The target was a FabA-like domain-containing protein from Succinivibrio.

Target sequence: MIKPNFFTTSRISENKAVVDMVINPDLYYFEGHFEAQKVLPGVVQIGWAQEFSEELFNIKFEGGSTAVKFTSPILPNDRVKLTLEYLPEKKRLAFEYIITSKDNEKASSGKLVTE

Starting antibody Fv, numbered sequentially along each chain: VH: EVQLVQSGAEVKKPGESLKISCKGSGYSFIVVFFGWVRQMPGKGLEWMGIIADFNGVTRYSPSFQGQVTISADKSITTAYLQWSSLKASDTAMYYCARFGFLFLKRHRLLWGQGTLVTVSS VL: DIVMTQTPLSSPVTLGQPASISCRSSQSLLDGNGNSDLSWLQQRPGQPPRLLIYEASNRASGVPDRFSGSGAGTDFTLKISRVEAEDVGVYYCMQDYGVLFTFGGGTKVEIK

Predicted structure:
């Protein structure tokens, strides 16, 4: 599987959205790992934030990021909430992953540079 | 704008090796899937396989498993298709494709211009 | 592998008349979000493929509205309401439900 199962997209406002998803253990991104070391890669987290934002906000990215932090691993079967906010005046897309199945533990956050 | 640029046409003899490339440009690629597609003269399109550039994990179509090697170099956003020993039946047009997260990004499926490979004695 | 069966193999059409292309998959392409993971591609003579339709019915950017896709699950149709000279080429359905994509056999659209 390339994409997560059972995800829901909720548009909060013109520039803000939430994506709820389950991290299916058969995701392609976990192939080639031993079971004990299966962690959703940080670059995949950023890539999903970018792809959802391009679809939801019709924006383009120039490359680059600021304030990216990875504080807790996202594991197979985790339930996560991705919050996306487009900040057009700052030319930034803010993202945050929260692990809702682990008492809303923050997994990662950052900002991506937009046009 | 995003572009996929493939290496130039090749004329080879049976038994020779070959590595062709597909380079993405135009903006930063965070997560990239590359695929290779064969089109034999006068025939349809066939997926050969895919690779995720960030971890190098490949998946081959059964017909191509063991026949070619797909690889990637994330540092230069480039995917490769490689033969250790070409056959005349490898004469075809080879396209690369780039795509992201399938649910939201199929309308962003991008294609290279193609690399014509001719294998003849 | 998910087998894609496409008909007809050739569709000669008079300019301005409709064309209809069918595609059938060996299994359902309905994903966990209720979308059918079926795309339609156009390949004009001497050119690489071009995405026309994704998720069975959504037109890709820049695709004229004379192209429409329909169907769900296993049976899909591409329609061109009024064929123009620039529509000559080969049309492929492609499933992207699995990790390995597969194509239909192609349908050649040509002006008679």

All structures and effects on binding were predicted computationally rather than measured.

## Heavy-chain Phe54Met and Phe103Lys

The first variant replaced heavy-chain Phe54, which lay in CDR-H2 against target Tyr29, Pro41, Val43 and Val44, and heavy-chain Phe103, which met target Phe7 from CDR-H3. Following Phe54Met and Phe103Lys, predicted binding was essentially unaltered, and the starting design remained the parent sequence. The methionine retained target Tyr29 and Val44, while the lysine reached Ile2. Their long aliphatic segments may have partly substituted for the rings.

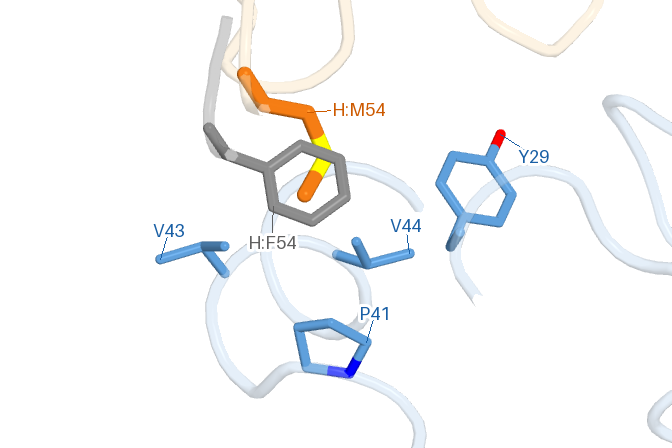
Heavy-chain Phe54Met, with the old side chain in gray, the new in orange, and target Tyr29, Pro41, Val43 and Val44 in blue. These views use one predicted model apiece and draw its polar contacts as dashes; the discussion ignores those that don't recur across predictions.

## Heavy-chain Phe54Val and Leu102Glu

The same CDR-H2 ring was replaced alongside heavy-chain Leu102, which had no consistent target contact. The Phe54Val and Leu102Glu changes seemed to hurt modelled binding. The valine reached only target Tyr29 and Val43, and the glutamate grazed Lys3 and Glu51. Either reduced hydrophobic coverage or a poorly paired charge could have been responsible.

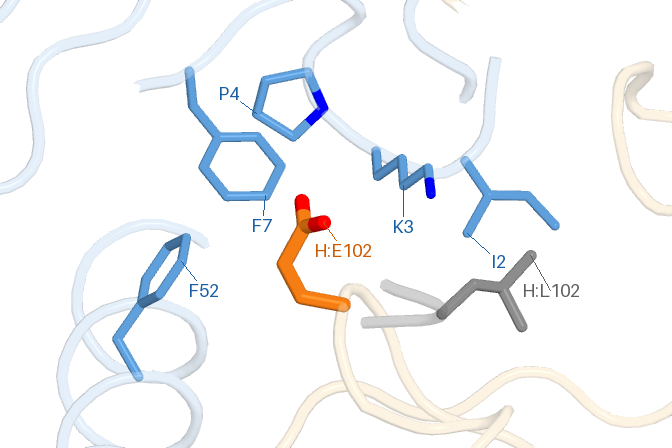
Heavy-chain Leu102Glu with target Lys3, Pro4, Phe7 and Phe52.

## Heavy-chain Phe54Tyr

This change added a hydroxyl to the ring covering target Tyr29, Pro41, Val43 and Val44. Once Phe54Tyr was introduced, the predicted interaction strengthened, and the variant became the parent sequence. The tyrosine kept these contacts except Pro41, and heavy-chain Lys105 gained a salt bridge to target Glu55. No hydrogen bond from the hydroxyl appeared, so the benefit may have been indirect.

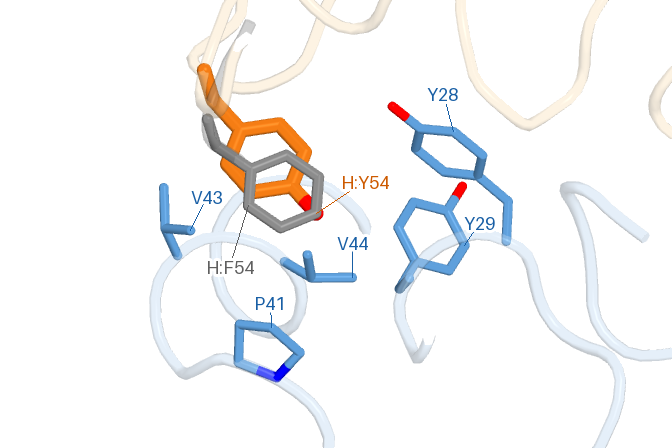
Heavy-chain Phe54Tyr with target Tyr29, Pro41, Val43 and Val44.

## Heavy-chain Val31Glu and Phe33Tyr

In CDR-H1, heavy-chain Val31 touched target Val43, and heavy-chain Phe33 rested against target Ile2, Tyr28 and Tyr29. With Val31Glu and Phe33Tyr on the binder, computed affinity decreased sharply relative to the parent sequence. The glutamate found no stable partner, and the tyrosine retained only target Tyr28. Placing a carboxylate beside a hydrophobic surface probably contributed.

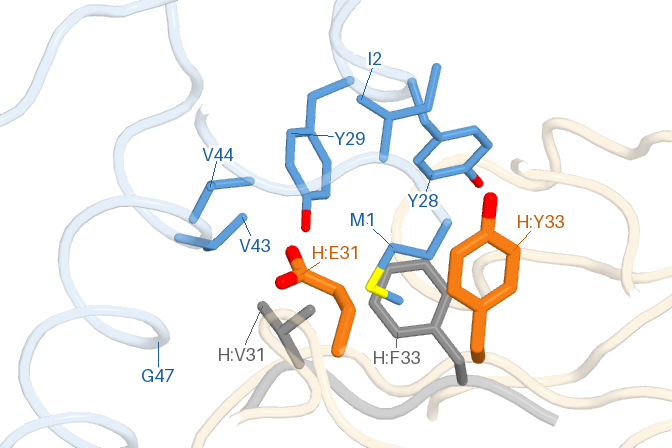
Heavy-chain Val31Glu and Phe33Tyr with target Ile2, Tyr28, Tyr29 and Val43.

## Heavy-chain Phe33Asn and Phe101Val

Heavy-chain Phe33 was next changed together with heavy-chain Phe101, a CDR-H3 residue contacting target Lys3, Trp48 and Glu51. When Phe33Asn and Phe101Val were evaluated, the variant was predicted to bind about as tightly as the parent sequence, which was retained. The asparagine hydrogen-bonded to target Tyr29, while the valine met Tyr29, Gly47 and Trp48 and kept the backbone hydrogen bond to Glu51. These interactions may have offset the loss of both rings.

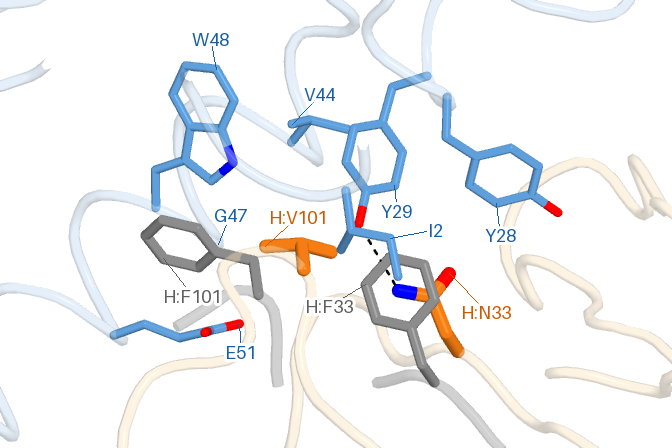
Heavy-chain Phe33Asn and Phe101Val with target Tyr29, Gly47, Trp48 and Glu51.

## Light-chain Gly32Tyr and Tyr97Leu

Light-chain Gly32 in CDR-L1 only brushed target Asn5 and Phe6, and light-chain Tyr97 in CDR-L3 leaned on target Met1. Checked in silico, Gly32Tyr with Tyr97Leu looked like a downgrade. The new tyrosine engaged target Asn5 and Phe6, but the leucine scarcely reached Met1. Losing that packing, or the backbone freedom of glycine, may have outweighed the added contact.

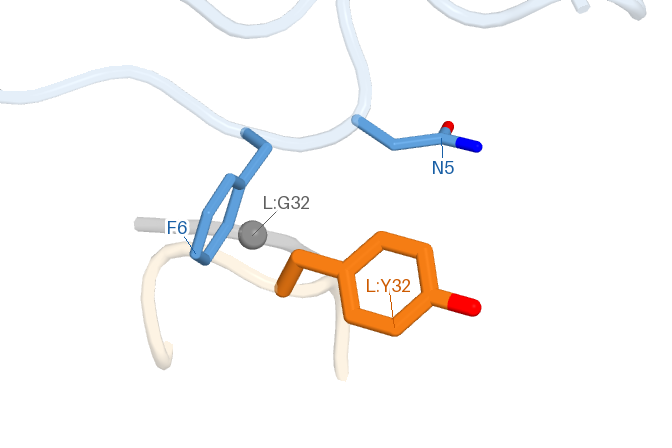
Light-chain Gly32Tyr with target Asn5 and Phe6.

## Heavy-chain Phe29Leu and Val57Asn

Heavy-chain Phe29 lay along target Gln50, Glu51 and Glu54, while heavy-chain Val57 held target Tyr28 through packing and a backbone hydrogen bond. Following Phe29Leu and Val57Asn, predicted binding was enhanced, and both changes were carried forward. The leucine kept target Gln50 and Glu54, and the asparagine preserved both Tyr28 interactions. A smaller side chain may have fitted this polar helix face better, although neither change was tested alone.

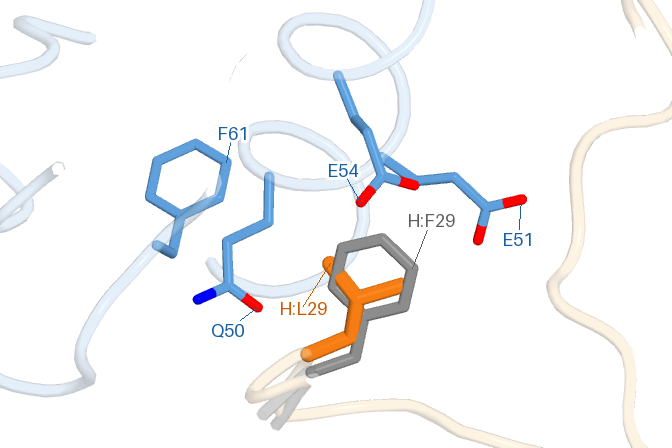
Heavy-chain Phe29Leu with target Gln50, Glu51, Glu54 and Phe61.

## Heavy-chain Gly100Asn and Phe101Leu

Heavy-chain Gly100 made marginal contact with target Glu51, whereas heavy-chain Phe101 now touched target Ile2, Lys3, Pro4, Trp48, Glu51 and Phe52. The Gly100Asn and Phe101Leu changes seemed to do little to modelled binding and were not kept. The asparagine settled against target Glu51, and the leucine against Tyr29, Gly47 and Trp48. The backbone bond to Glu51 survived, and the ring again appeared replaceable.

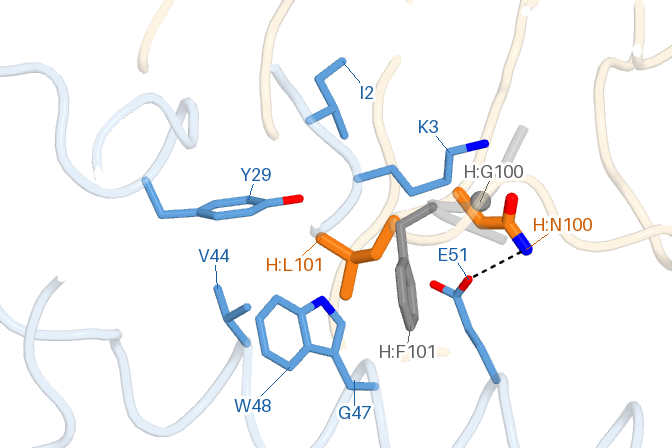
Heavy-chain Gly100Asn and Phe101Leu with target Tyr29, Gly47, Trp48 and Glu51.

## Heavy-chain Ile30Leu and Phe101Tyr

The same CDR-H3 ring was changed along with heavy-chain Ile30, which covered target Val43 and Ile46. Once Ile30Leu and Phe101Tyr were introduced, the predicted interaction weakened. The leucine preserved the isoleucine's contacts, but the tyrosine shifted its packing to target Tyr29 and Val44. The hydroxyl may have been poorly accommodated near target Trp48 and Phe52.

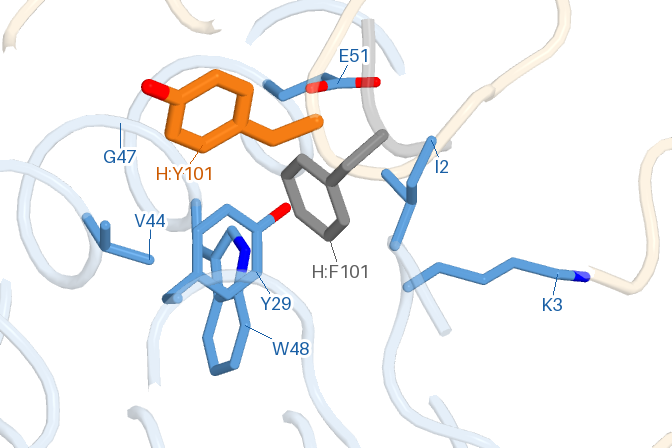
Heavy-chain Phe101Tyr with target Tyr29, Val44, Trp48 and Glu51.

## Heavy-chain Ser28Arg and Leu29Phe

Heavy-chain Ser28 hydrogen-bonded to target Gln50 and the Phe61 backbone, and heavy-chain Leu29 contacted target Gln50 and Glu54. With Ser28Arg and Leu29Phe on the binder, computed affinity fell below that of the parent sequence. The phenylalanine kept the leucine's partners, but the arginine lost both hydrogen bonds, suggesting that a short polar side chain better suited the nearby target backbone.

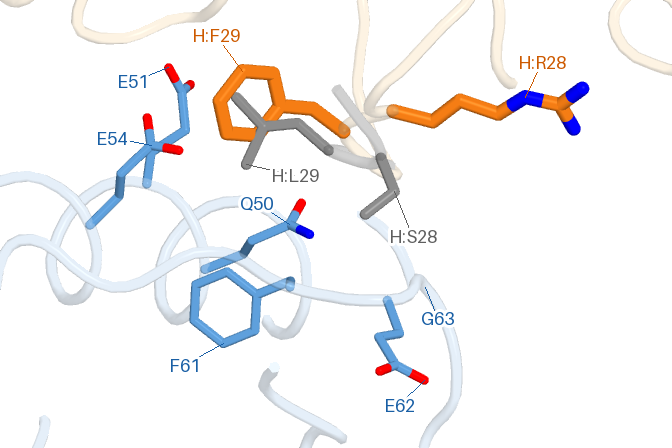
Heavy-chain Ser28Arg and Leu29Phe with target Gln50, Glu54 and Phe61.

## Heavy-chain Leu29Phe and Val31Ile

The same reversion was paired with a change at heavy-chain Val31, then resting on target Val43 and Gly47. When Leu29Phe and Val31Ile were evaluated, the variant was predicted to bind more loosely than the parent sequence. The ring regained target Glu51, while the isoleucine exchanged Gly47 for Val44. Extra bulk at either position may have disturbed the seating of CDR-H1.

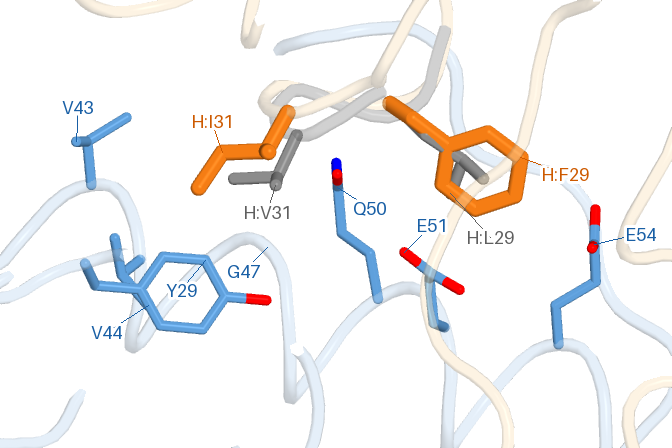
Heavy-chain Leu29Phe and Val31Ile with target Val43, Val44, Gly47 and Glu51.

## Heavy-chain Phe101Glu and light-chain Asn33Phe

Heavy-chain Phe101 bridged the target's N-terminus and the helix bearing Trp48 and Glu51. Light-chain Asn33 touched target Phe6 and Phe7 and hydrogen-bonded to the latter's backbone. Checked in silico, Phe101Glu with Asn33Phe looked like a severe downgrade. The glutamate bonded to target Tyr29 and Trp48 but lay close to Glu51, and the new phenylalanine gained packing while losing the hydrogen bond. Charge repulsion and that lost bond were both plausible causes.

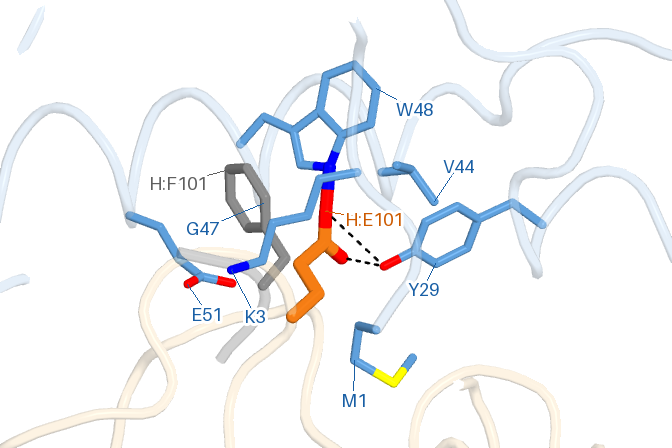
Heavy-chain Phe101Glu with target Tyr29, Trp48 and Glu51.

## Heavy-chain Tyr54Met and Leu102Tyr

Heavy-chain Tyr54 covered target Tyr29, Val43 and Val44, and heavy-chain Leu102 now met target Phe7, Glu51 and Phe52. Following Tyr54Met and Leu102Tyr, predicted binding was reduced. The methionine lost target Val43 and the new tyrosine lost Phe52, so poorer hydrophobic packing at either site may have contributed.

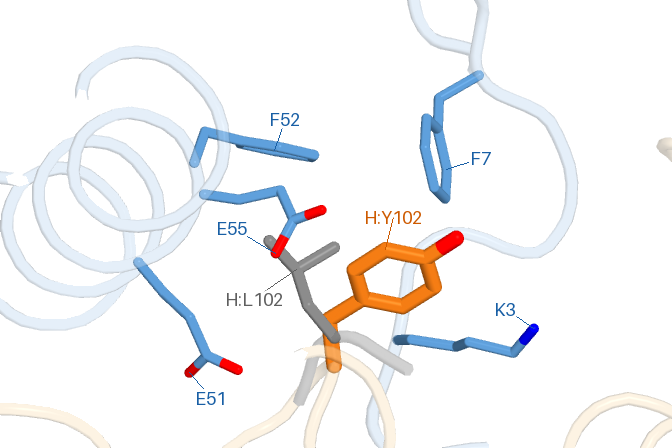
Heavy-chain Leu102Tyr with target Phe7, Glu51 and Phe52.

## Heavy-chain Ile30Met and Phe101Ala

This variant altered heavy-chain Ile30, beside target Val43 and Ile46, and removed the heavy-chain Phe101 ring from between the target's N-terminus and helix. The Ile30Met and Phe101Ala changes seemed to help modelled binding, and both entered the parent sequence. The methionine kept the isoleucine's partners, whereas the alanine retained only the backbone bond to target Glu51. Heavy-chain Leu102 now contacted target Pro4 and Trp48, suggesting that CDR-H3 had repacked, although the flexible methionine could also have contributed.

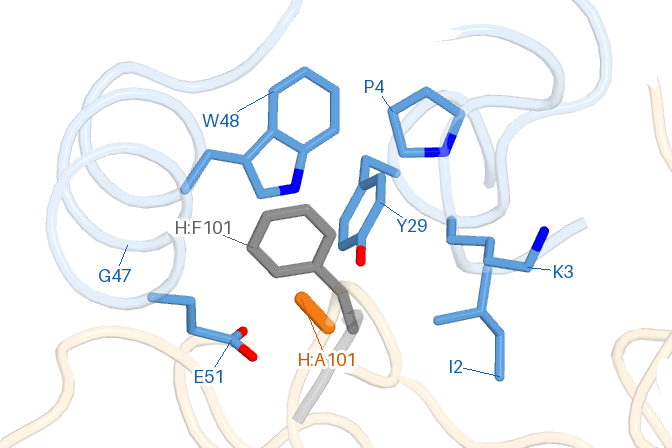
Heavy-chain Phe101Ala with target Ile2, Lys3, Pro4, Trp48 and Glu51.

## Heavy-chain Phe33Tyr and Arg106Ser

Heavy-chain Phe33 still contacted target Ile2, Tyr28 and Tyr29, and heavy-chain Arg106 hydrogen-bonded to target Asn58 and the Glu54 backbone. Once Phe33Tyr and Arg106Ser were introduced, the predicted interaction weakened. The tyrosine kept its packing and added a hydrogen bond to target Tyr29, but the serine made no lasting contact. Losing the arginine's reach was a likely cause, though the tyrosine could not be excluded.

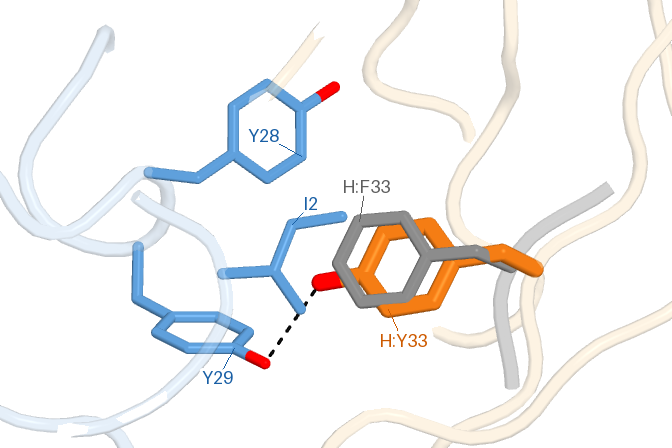
Heavy-chain Phe33Tyr with target Ile2, Tyr28 and Tyr29.

## Light-chain Asp37Leu

Light-chain Asp37 in CDR-L1 formed a salt bridge with target Lys3. With Asp37Leu on the binder, computed affinity roughly matched that of the parent sequence, which was retained. The leucine packed against the same lysine. This contact, together with the remaining salt bridge from light-chain Asp31, may have compensated.

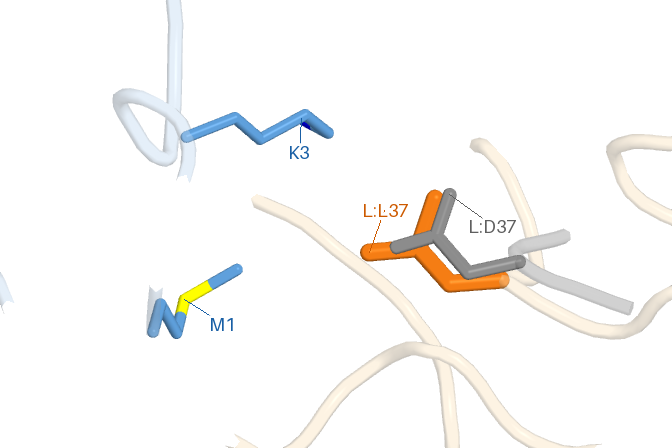
Light-chain Asp37Leu with target Met1 and Lys3.

## Preferences of the target

The best variant carried heavy-chain Phe29Leu, Ile30Met, Phe54Tyr, Val57Asn and Phe101Ala. Its interface was modelled with confidence, and it was predicted to bind far better than the starting design.

Final sequence: VH: EVQLVQSGAEVKKPGESLKISCKGSGYSLMVVFFGWVRQMPGKGLEWMGIIADYNGNTRYSPSFQGQVTISADKSITTAYLQWSSLKASDTAMYYCARFGALFLKRHRLLWGQGTLVTVSS VL: DIVMTQTPLSSPVTLGQPASISCRSSQSLLDGNGNSDLSWLQQRPGQPPRLLIYEASNRASGVPDRFSGSGAGTDFTLKISRVEAEDVGVYYCMQDYGVLFTFGGGTKVEIK

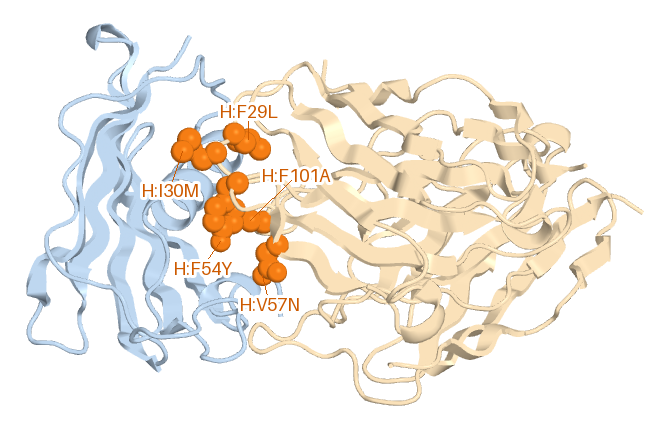
The final complex, with the target in pale blue, the binder in pale orange and the changed side chains as orange spheres.

The predictions favored hydrophobic coverage of target Val43, Val44 and Ile46 by heavy-chain Met30, Val31 and Tyr54, the last being the only improvement isolated as a single change. Nearby, they favored small, polar heavy-chain Ser28 and aliphatic Leu29 against target Gln50, with heavy-chain Phe33 and Asn57 at target Tyr28.

In CDR-H3, the preferred arrangement was a small nonpolar residue at heavy-chain position 101, bonded through its backbone to target Glu51, with heavy-chain Leu102 covering target Trp48 and Phe52 and the long heavy-chain Arg106 reaching target Glu54 and Asn58. The light chain supplied an acidic partner for target Lys3, a hydrogen bond from its Asn33 to the target backbone, and its Tyr97 ring against target Met1.

The predictions disfavored variants with glutamate at heavy-chain positions 31, 101 or 102, added bulk at 28, 29 or 31, or tyrosine at 33, 101 or 102, as well as those with aromatic residues at light-chain positions 32 or 33. Each of these was tested alongside a second change, so the individual penalties remained inferences.